# Fitting a minibinder to a mixed helix and strand surface

The site on this bacterial DUF3303 domain-containing protein mixes greasy side chains with charges of both signs and exposed strand backbone. A binder has to cover the hydrophobic parts while giving the polar groups partners to replace the water they lose.

Target sequence: MDKETQMLTIFFRHDQSKSLDEIQAHLRANGFWRDFPPEGMEIVSWVVMMGIGHVVTLRLPQSRLRELNMIVEKKAWKAFTTEFYPTYDFLPHYQQFHAEAAARD

Starting minibinder, 81 residues: SLYEEVYEEAMREYLSDPKNWPGPLTDEELEVLEEIDDPEELIDKALSKDEPSYNLAEIAANAMNEARRRAEEARRRAEEQ

A model of the two together, with the target as the first chain:
């Protein structure tokens, strides 16, 4: 039985007042690299936006968003500030719009 | 925890203030906001496959991020004591 999933994008913003060594020390102490993302969630993409920080898109069961929120608070503590953005895949919509524009011409 | 308590309070305050809503909402969107005060549940409802509401998803995302910011600040201040 398929469970409903959603995509979520998390911004892990670099605190300019901290060195990279400091940030890694906090991530290590918190267990970030071991525990994030929780088992059962998929990493759709993980990039670094230079000047900003890490941008990670996950796919997860809709029912586990609160769990993820609490884990990120714990694991990114003092290393990053974080923001959550519900995400949807726009590529199919772009393809439809693009095809319609070409046909109209 | 202090984080969770502040998060939940901030979330309710944000969602209940019409100044935080993008533009006019439909009657259906208003009914959902009156029923749901949890942003995770609101996101789930807002992004349902049959009738997604991007206005509600935007409100929920903004509420969640403001609540996270306030809760994080509260925890940081508590640890500085």
């Amino acid at each position: 039985m398929d469970k409903e999933t959603q995509m979520l994008t998390i911004f892990f913003r670099h605190d300019q007042s901290k060195s990279l060594d400091e940030i890694q020390a906090h991530l290590r102490a918190n267990g970030f690299w071991r525990d994030f993302p929780p088992e059962g969630m998929e990493i759709v993409s993980w990039v670094v936006m230079m000047g900003i920080g890490h941008v990670v898109t996950l796919r997860l069961p809709q029912s586990r968003l609160r769990e993820l929120n609490m884990i990120v608070e714990k694991k990114a503590w003092k290393a990053f500030t974080t923001e959550f953005y519900p995400t949807y895949d726009f590529l199919p919509h772009y393809q439809q719009f693009h095809a319609e524009a070409a046909a109209r011409d | 925890s202090l984080y969770e308590e502040v998060y939940e309070e901030a979330m309710r305050e944000y969602l209940s203030d019409p100044k935080n809503w993008p533009g006019p909402l439909t009657d259906e969107e208003l009914e959902v906001l009156e029923e749901i005060d949890d942003p995770e549940e609101l996101i789930d409802k807002a992004l349902s496959k049959d009738e997604p509401s991007y206005n509600l998803a935007e409100i929920a995302a903004n509420a969640m991020n403001e609540a996270r910011r306030r809760a994080e600040e509260a925890r940081r201040r508590a640890e500085e004591q």

Each candidate is made from the best design so far, called the baseline, and compared with it. Every gain, loss or tie here, like every structure, is computed rather than measured.

## Around target Q62, Y88 and R66

The first candidate is D44E. In the binder's third helix, D44 packs against and hydrogen-bonds to target Q62, close to the like charge of target E4. Predicted affinity is about the same. E44 keeps only the packing, so lengthening the acid seems to offer no net benefit.

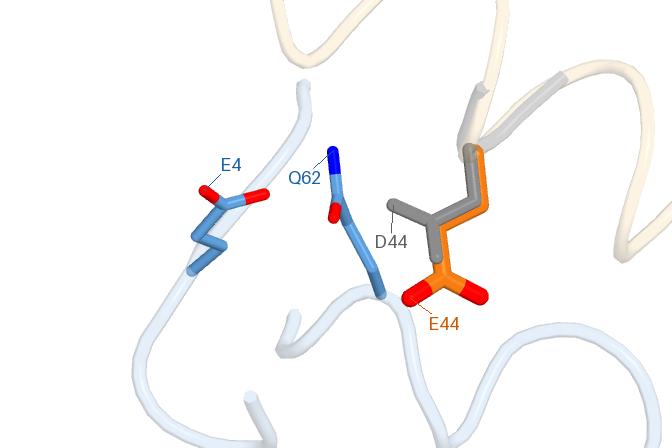
D44E near target E4 and Q62, with the old side chain gray, the new one orange and target residues blue. The close-ups each come from a single predicted structure, whose polar contacts are dashed; a bond that most other predictions lack is treated as absent in the text.

Y54I replaces a fourth-helix tyrosine that rests against target Y88. The candidate is expected to bind about as well as the baseline. I54 has no steady target contact, suggesting that the aromatic pairing is dispensable.

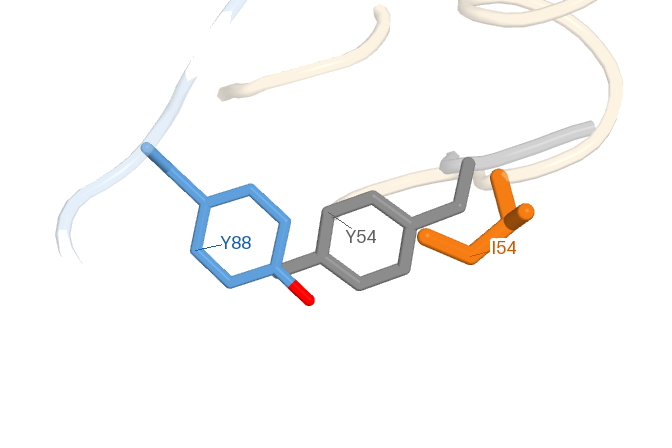
Y54I beside target Y88.

E40P changes a third-helix glutamate lying against target L65 and R66. Predicted affinity is lower, and the complex cannot be modelled with confidence. Proline lacks glutamate's reach and charge and restricts the backbone, any of which could matter.

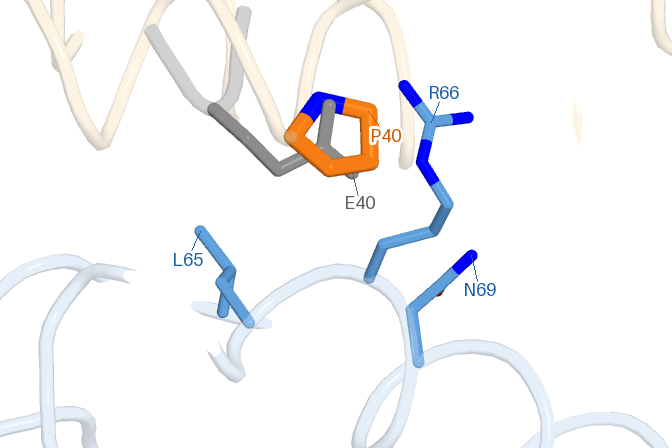
E40P with target L65, R66 and N69.

## The target strand and neighboring helix

In E8Y+D38W+R68S, binder E8 starts out salt-bridged to target R66, while loop residue D38 has no steady contact. R68, in the fourth helix, hydrogen-bonds to target N69 and T82 and lies against F84. This is expected to be a weaker binder. Its placement is uncertain; losing the polar links of E8 or R68 is a plausible cause.

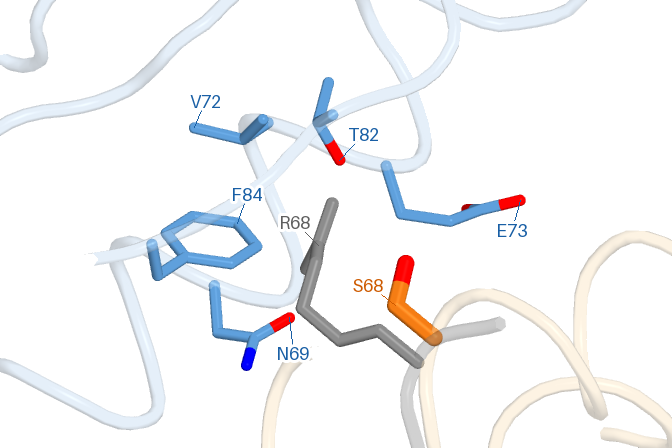
R68S among target N69, T82 and F84.

A46V+A61F+N65S alters A46, which has no steady target contact, A61, which touches target P86, and N65, which meets target E83 and hydrogen-bonds to the F84 backbone. Predicted affinity is far lower, with no reliable binding arrangement. Phenylalanine may crowd the strand, or serine may fall short of its backbone.

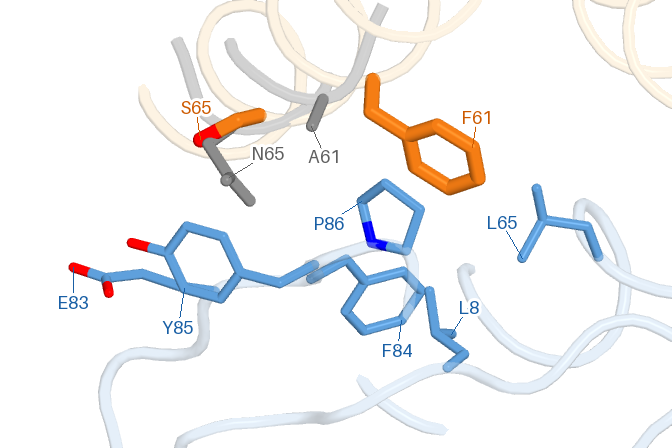
A61F and N65S beside target E83, F84 and P86.

Next comes Y3L+K19R+R75K. First-helix Y3 covers target M70 and E73, loop residue K19 has no steady partner, and fourth-helix R75 leans on target W77 and salt-bridges to E73. The candidate is expected to bind more weakly. No dependable pose emerges, though leucine and lysine may lack the flat surfaces this patch suits.

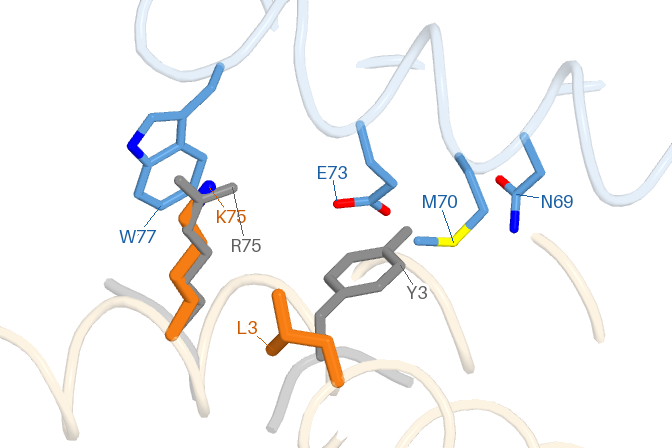
R75K and Y3L with target M70, E73 and W77.

I43V+Y54P+N65G changes the residues touching target P86, Y88 and the F84 backbone, respectively. Predicted affinity drops sharply, and the binder's position is unresolved. Proline and glycine both tend to destabilize helices, and glycine cannot supply asparagine's hydrogen bond, but the effects are not separated here.

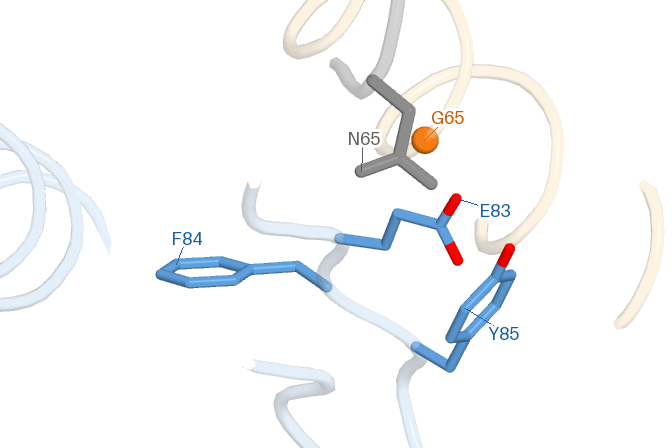
N65G against target E83, F84 and Y85.

Y7W+Y54L+R75Q replaces a tyrosine grazing target N69, the tyrosine on target Y88 and the arginine paired with target E73. Predicted affinity hardly moves. W7 brushes target R66 and N69, L54 stays on Y88, and Q75 keeps W77 without the salt bridge, while binder E72 approaches target E73. The bridge appears expendable in this combination.

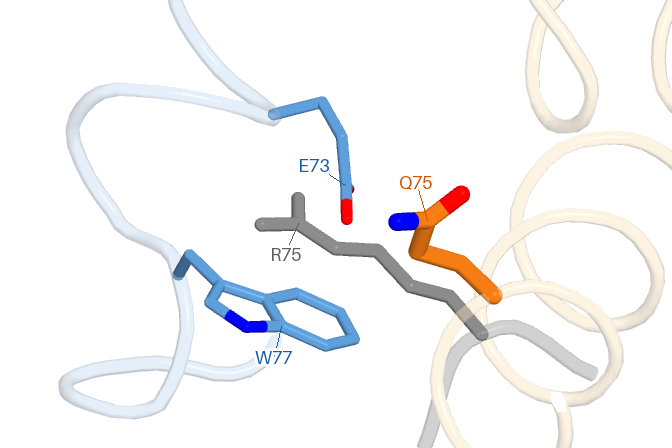
R75Q beside target E73 and W77.

## From target Q62 to the F84 and P86 patch

D44A returns to the aspartate that hydrogen-bonds to target Q62 near target E4. This candidate is expected to be a stronger binder and becomes the baseline. A44 still touches Q62. Since glutamate brings no gain, removing the negative charge altogether probably outweighs the lost hydrogen bond.

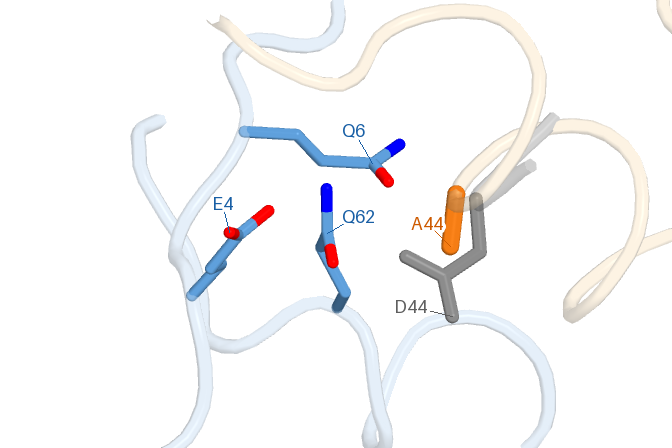
D44A with target E4, Q6 and Q62.

N65I replaces only the asparagine bonded to the target F84 backbone. Predicted affinity is much lower, and no trustworthy pose remains. Isoleucine's side chain cannot hydrogen-bond, and together with the serine and glycine candidates, this suggests that the strand needs an amide of suitable reach.

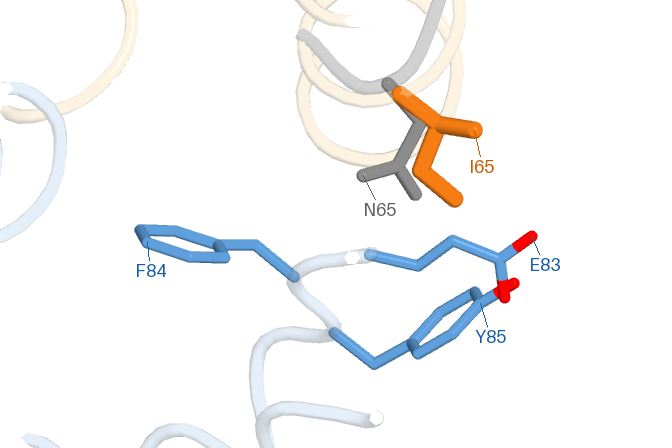
N65I laid onto the earlier design's pose, beside target E83, F84 and Y85.

M64W enlarges a fourth-helix residue resting on target F84. Expected binding is essentially unchanged. W64 spreads across target L8, L65, F84 and P86, and binder R68 gains a hydrogen bond to the target T82 backbone. The contacts do not explain why this brings no gain.

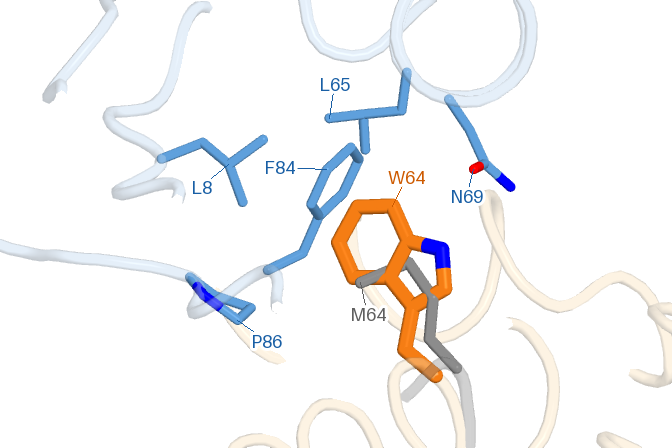
M64W among target L8, L65, F84 and P86.

I43V+K45V+I59V trims third-helix I43, which touches target P86, and changes two residues without steady target contacts. Predicted affinity is far higher, and all three replacements join D44A in the baseline. V43 meets target L65 as well as P86. Binder Y7 settles against target R66 and N69, and binder M11 against R66, while Y54 leaves target Y88. The helices may seat better, though no single replacement can take the credit.

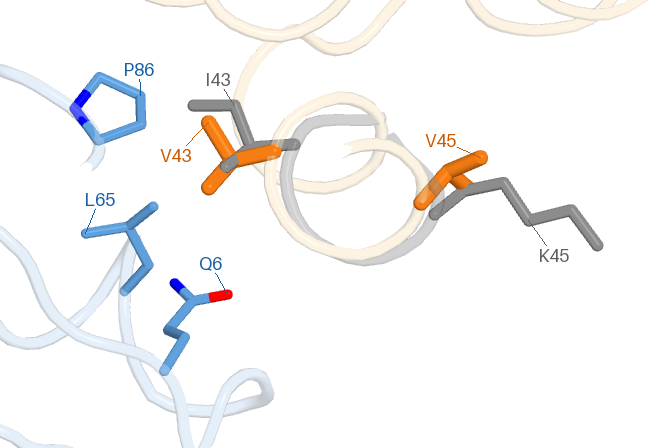
I43V and K45V with target Q6, L65 and P86.

## The charged helix face and its surroundings

E72R reverses the charge of a fourth-helix residue that skims target W77 and T82. The result is a tie in predicted affinity. R72 lies against target E73 and W77 and hydrogen-bonds to the T82 backbone, and binder Y54 regains target Y88. Binder R75 loses its packing against E73, so the arginines may partly compete.

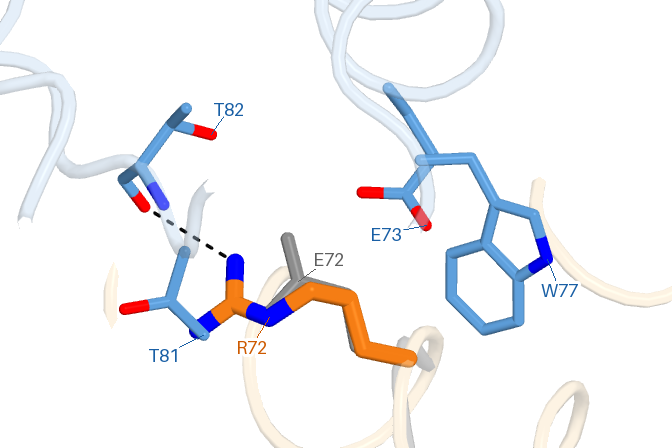
E72R near target E73, W77 and T82.

V43H+A61F+R68N enlarges two residues facing target P86 and shortens the arginine spanning target N69, T82 and F84. A much weaker binder is expected. H43 only grazes target L65, F61 covers the hydrophobic patch, and N68 keeps the N69 bond and meets E73 but loses the strand. Binder Y7 also loses its packing on target R66 and N69, suggesting a shifted fit.

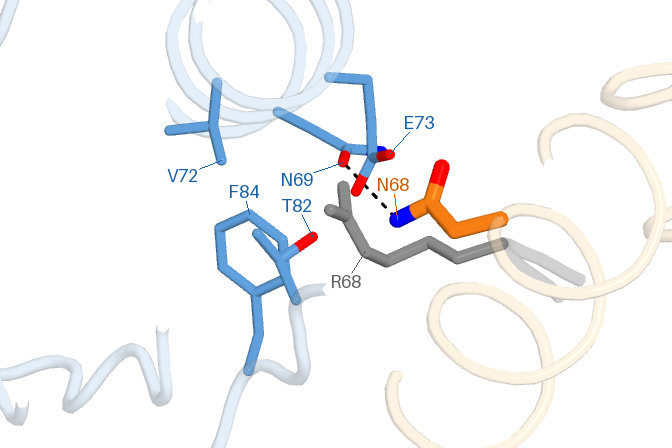
R68N among target N69, E73, T82 and F84.

In E4D+E40L+R76E, binder E4 initially touches target M70, and R76 brushes target W77. E40, against target L65, now also salt-bridges to R66 and hydrogen-bonds to N69. Predicted affinity falls steeply, leaving the binding geometry uncertain. Leucine cannot make those polar links, a possible cause consistent with E40P.

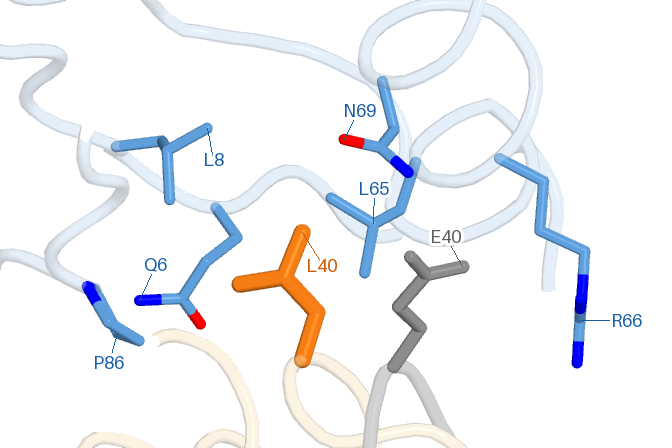
E40L with target L65, R66 and N69.

I36V removes one carbon from a loop residue with no steady target contact. Predicted affinity is far lower. V36 makes no steady contact either, yet binder M11 leaves target R66 and E40 loses its bond to target N69. Isoleucine may help position those residues from within the binder.

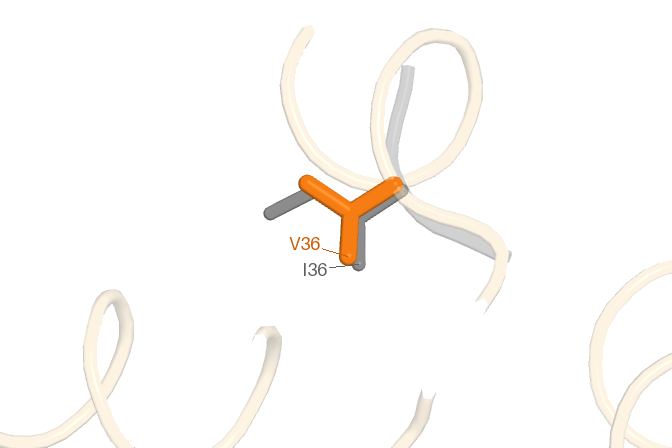
I36V, with no target residue close enough to be drawn.

R75E puts an acid in place of the arginine that rests on target W77 and pairs with E73. It is expected to be a weaker binder. E75 and binder E72 both sit near target E73, and binder E79 loses its hold on W77. Because glutamine is tolerated in an earlier combination, repulsion is a likelier cause than the missing bridge alone.

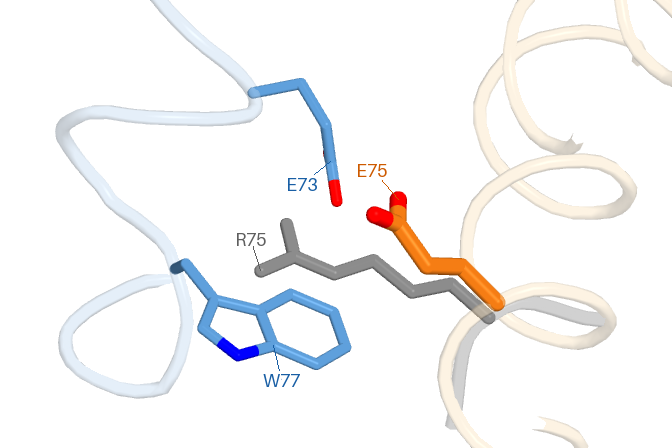
R75E beside target E73 and W77.

E8Q+L47F+S48I changes the acid bridging to target R66, a leucine lightly touching the target around P86, and a serine without steady contact. Predicted affinity is much lower. F47 packs against target P86, T87 and Y88, and I48 finds no partner, while Q8 merely grazes R66 and binder Y7 loses R66 and N69. Losses along the target helix probably outweigh the new packing.

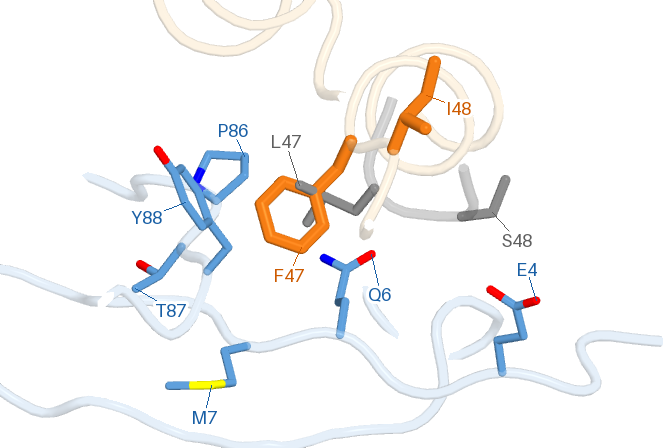
L47F and S48I near target P86, T87 and Y88.

## What this surface asks of a binder

The best design carries I43V+D44A+K45V+I59V. It is expected to be a far stronger binder than the start, and its interface is modelled with confidence.

Final sequence: SLYEEVYEEAMREYLSDPKNWPGPLTDEELEVLEEIDDPEELVAVALSKDEPSYNLAEVAANAMNEARRRAEEARRRAEEQ

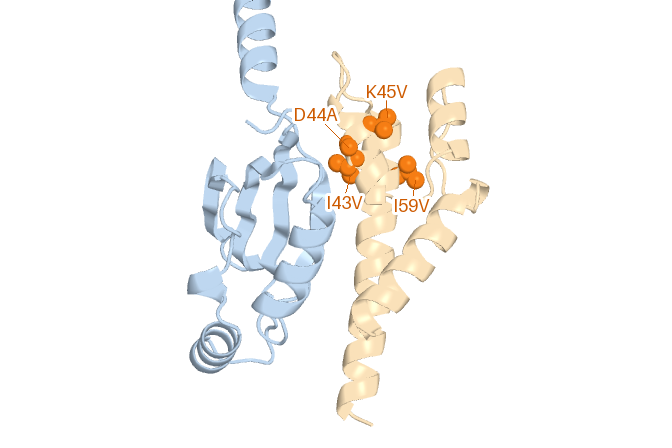
The final complex, with the target pale blue, the binder pale orange and side chains that differ from the start as orange spheres.

The predictions favor a compact hydrophobic center held by well-placed polar groups. Binder V43, A61 and M64 cover target L65, F84 and P86, with room for a larger side chain at 64. Asparagine at binder position 65 bonds to the strand backbone, and a long arginine at 68 links target N69 and T82. Binder acids at 8, 38 and 40 surround target R66, supported by packing from Y7 and M11. Binder Y3, R75 and E79 cover the stretch from target M70 to K78, while position 44 does best small and uncharged.

The clearest things to avoid, judging from single replacements, are acids at binder positions 44 and 75, proline at 40, a hydrophobic substitute for N65 and a shortened I36. Combined replacements also caution against bulk at 43 and 61, a short side chain at 68 and loss of the acid at 8. Extra contact alone does not reliably raise predicted affinity.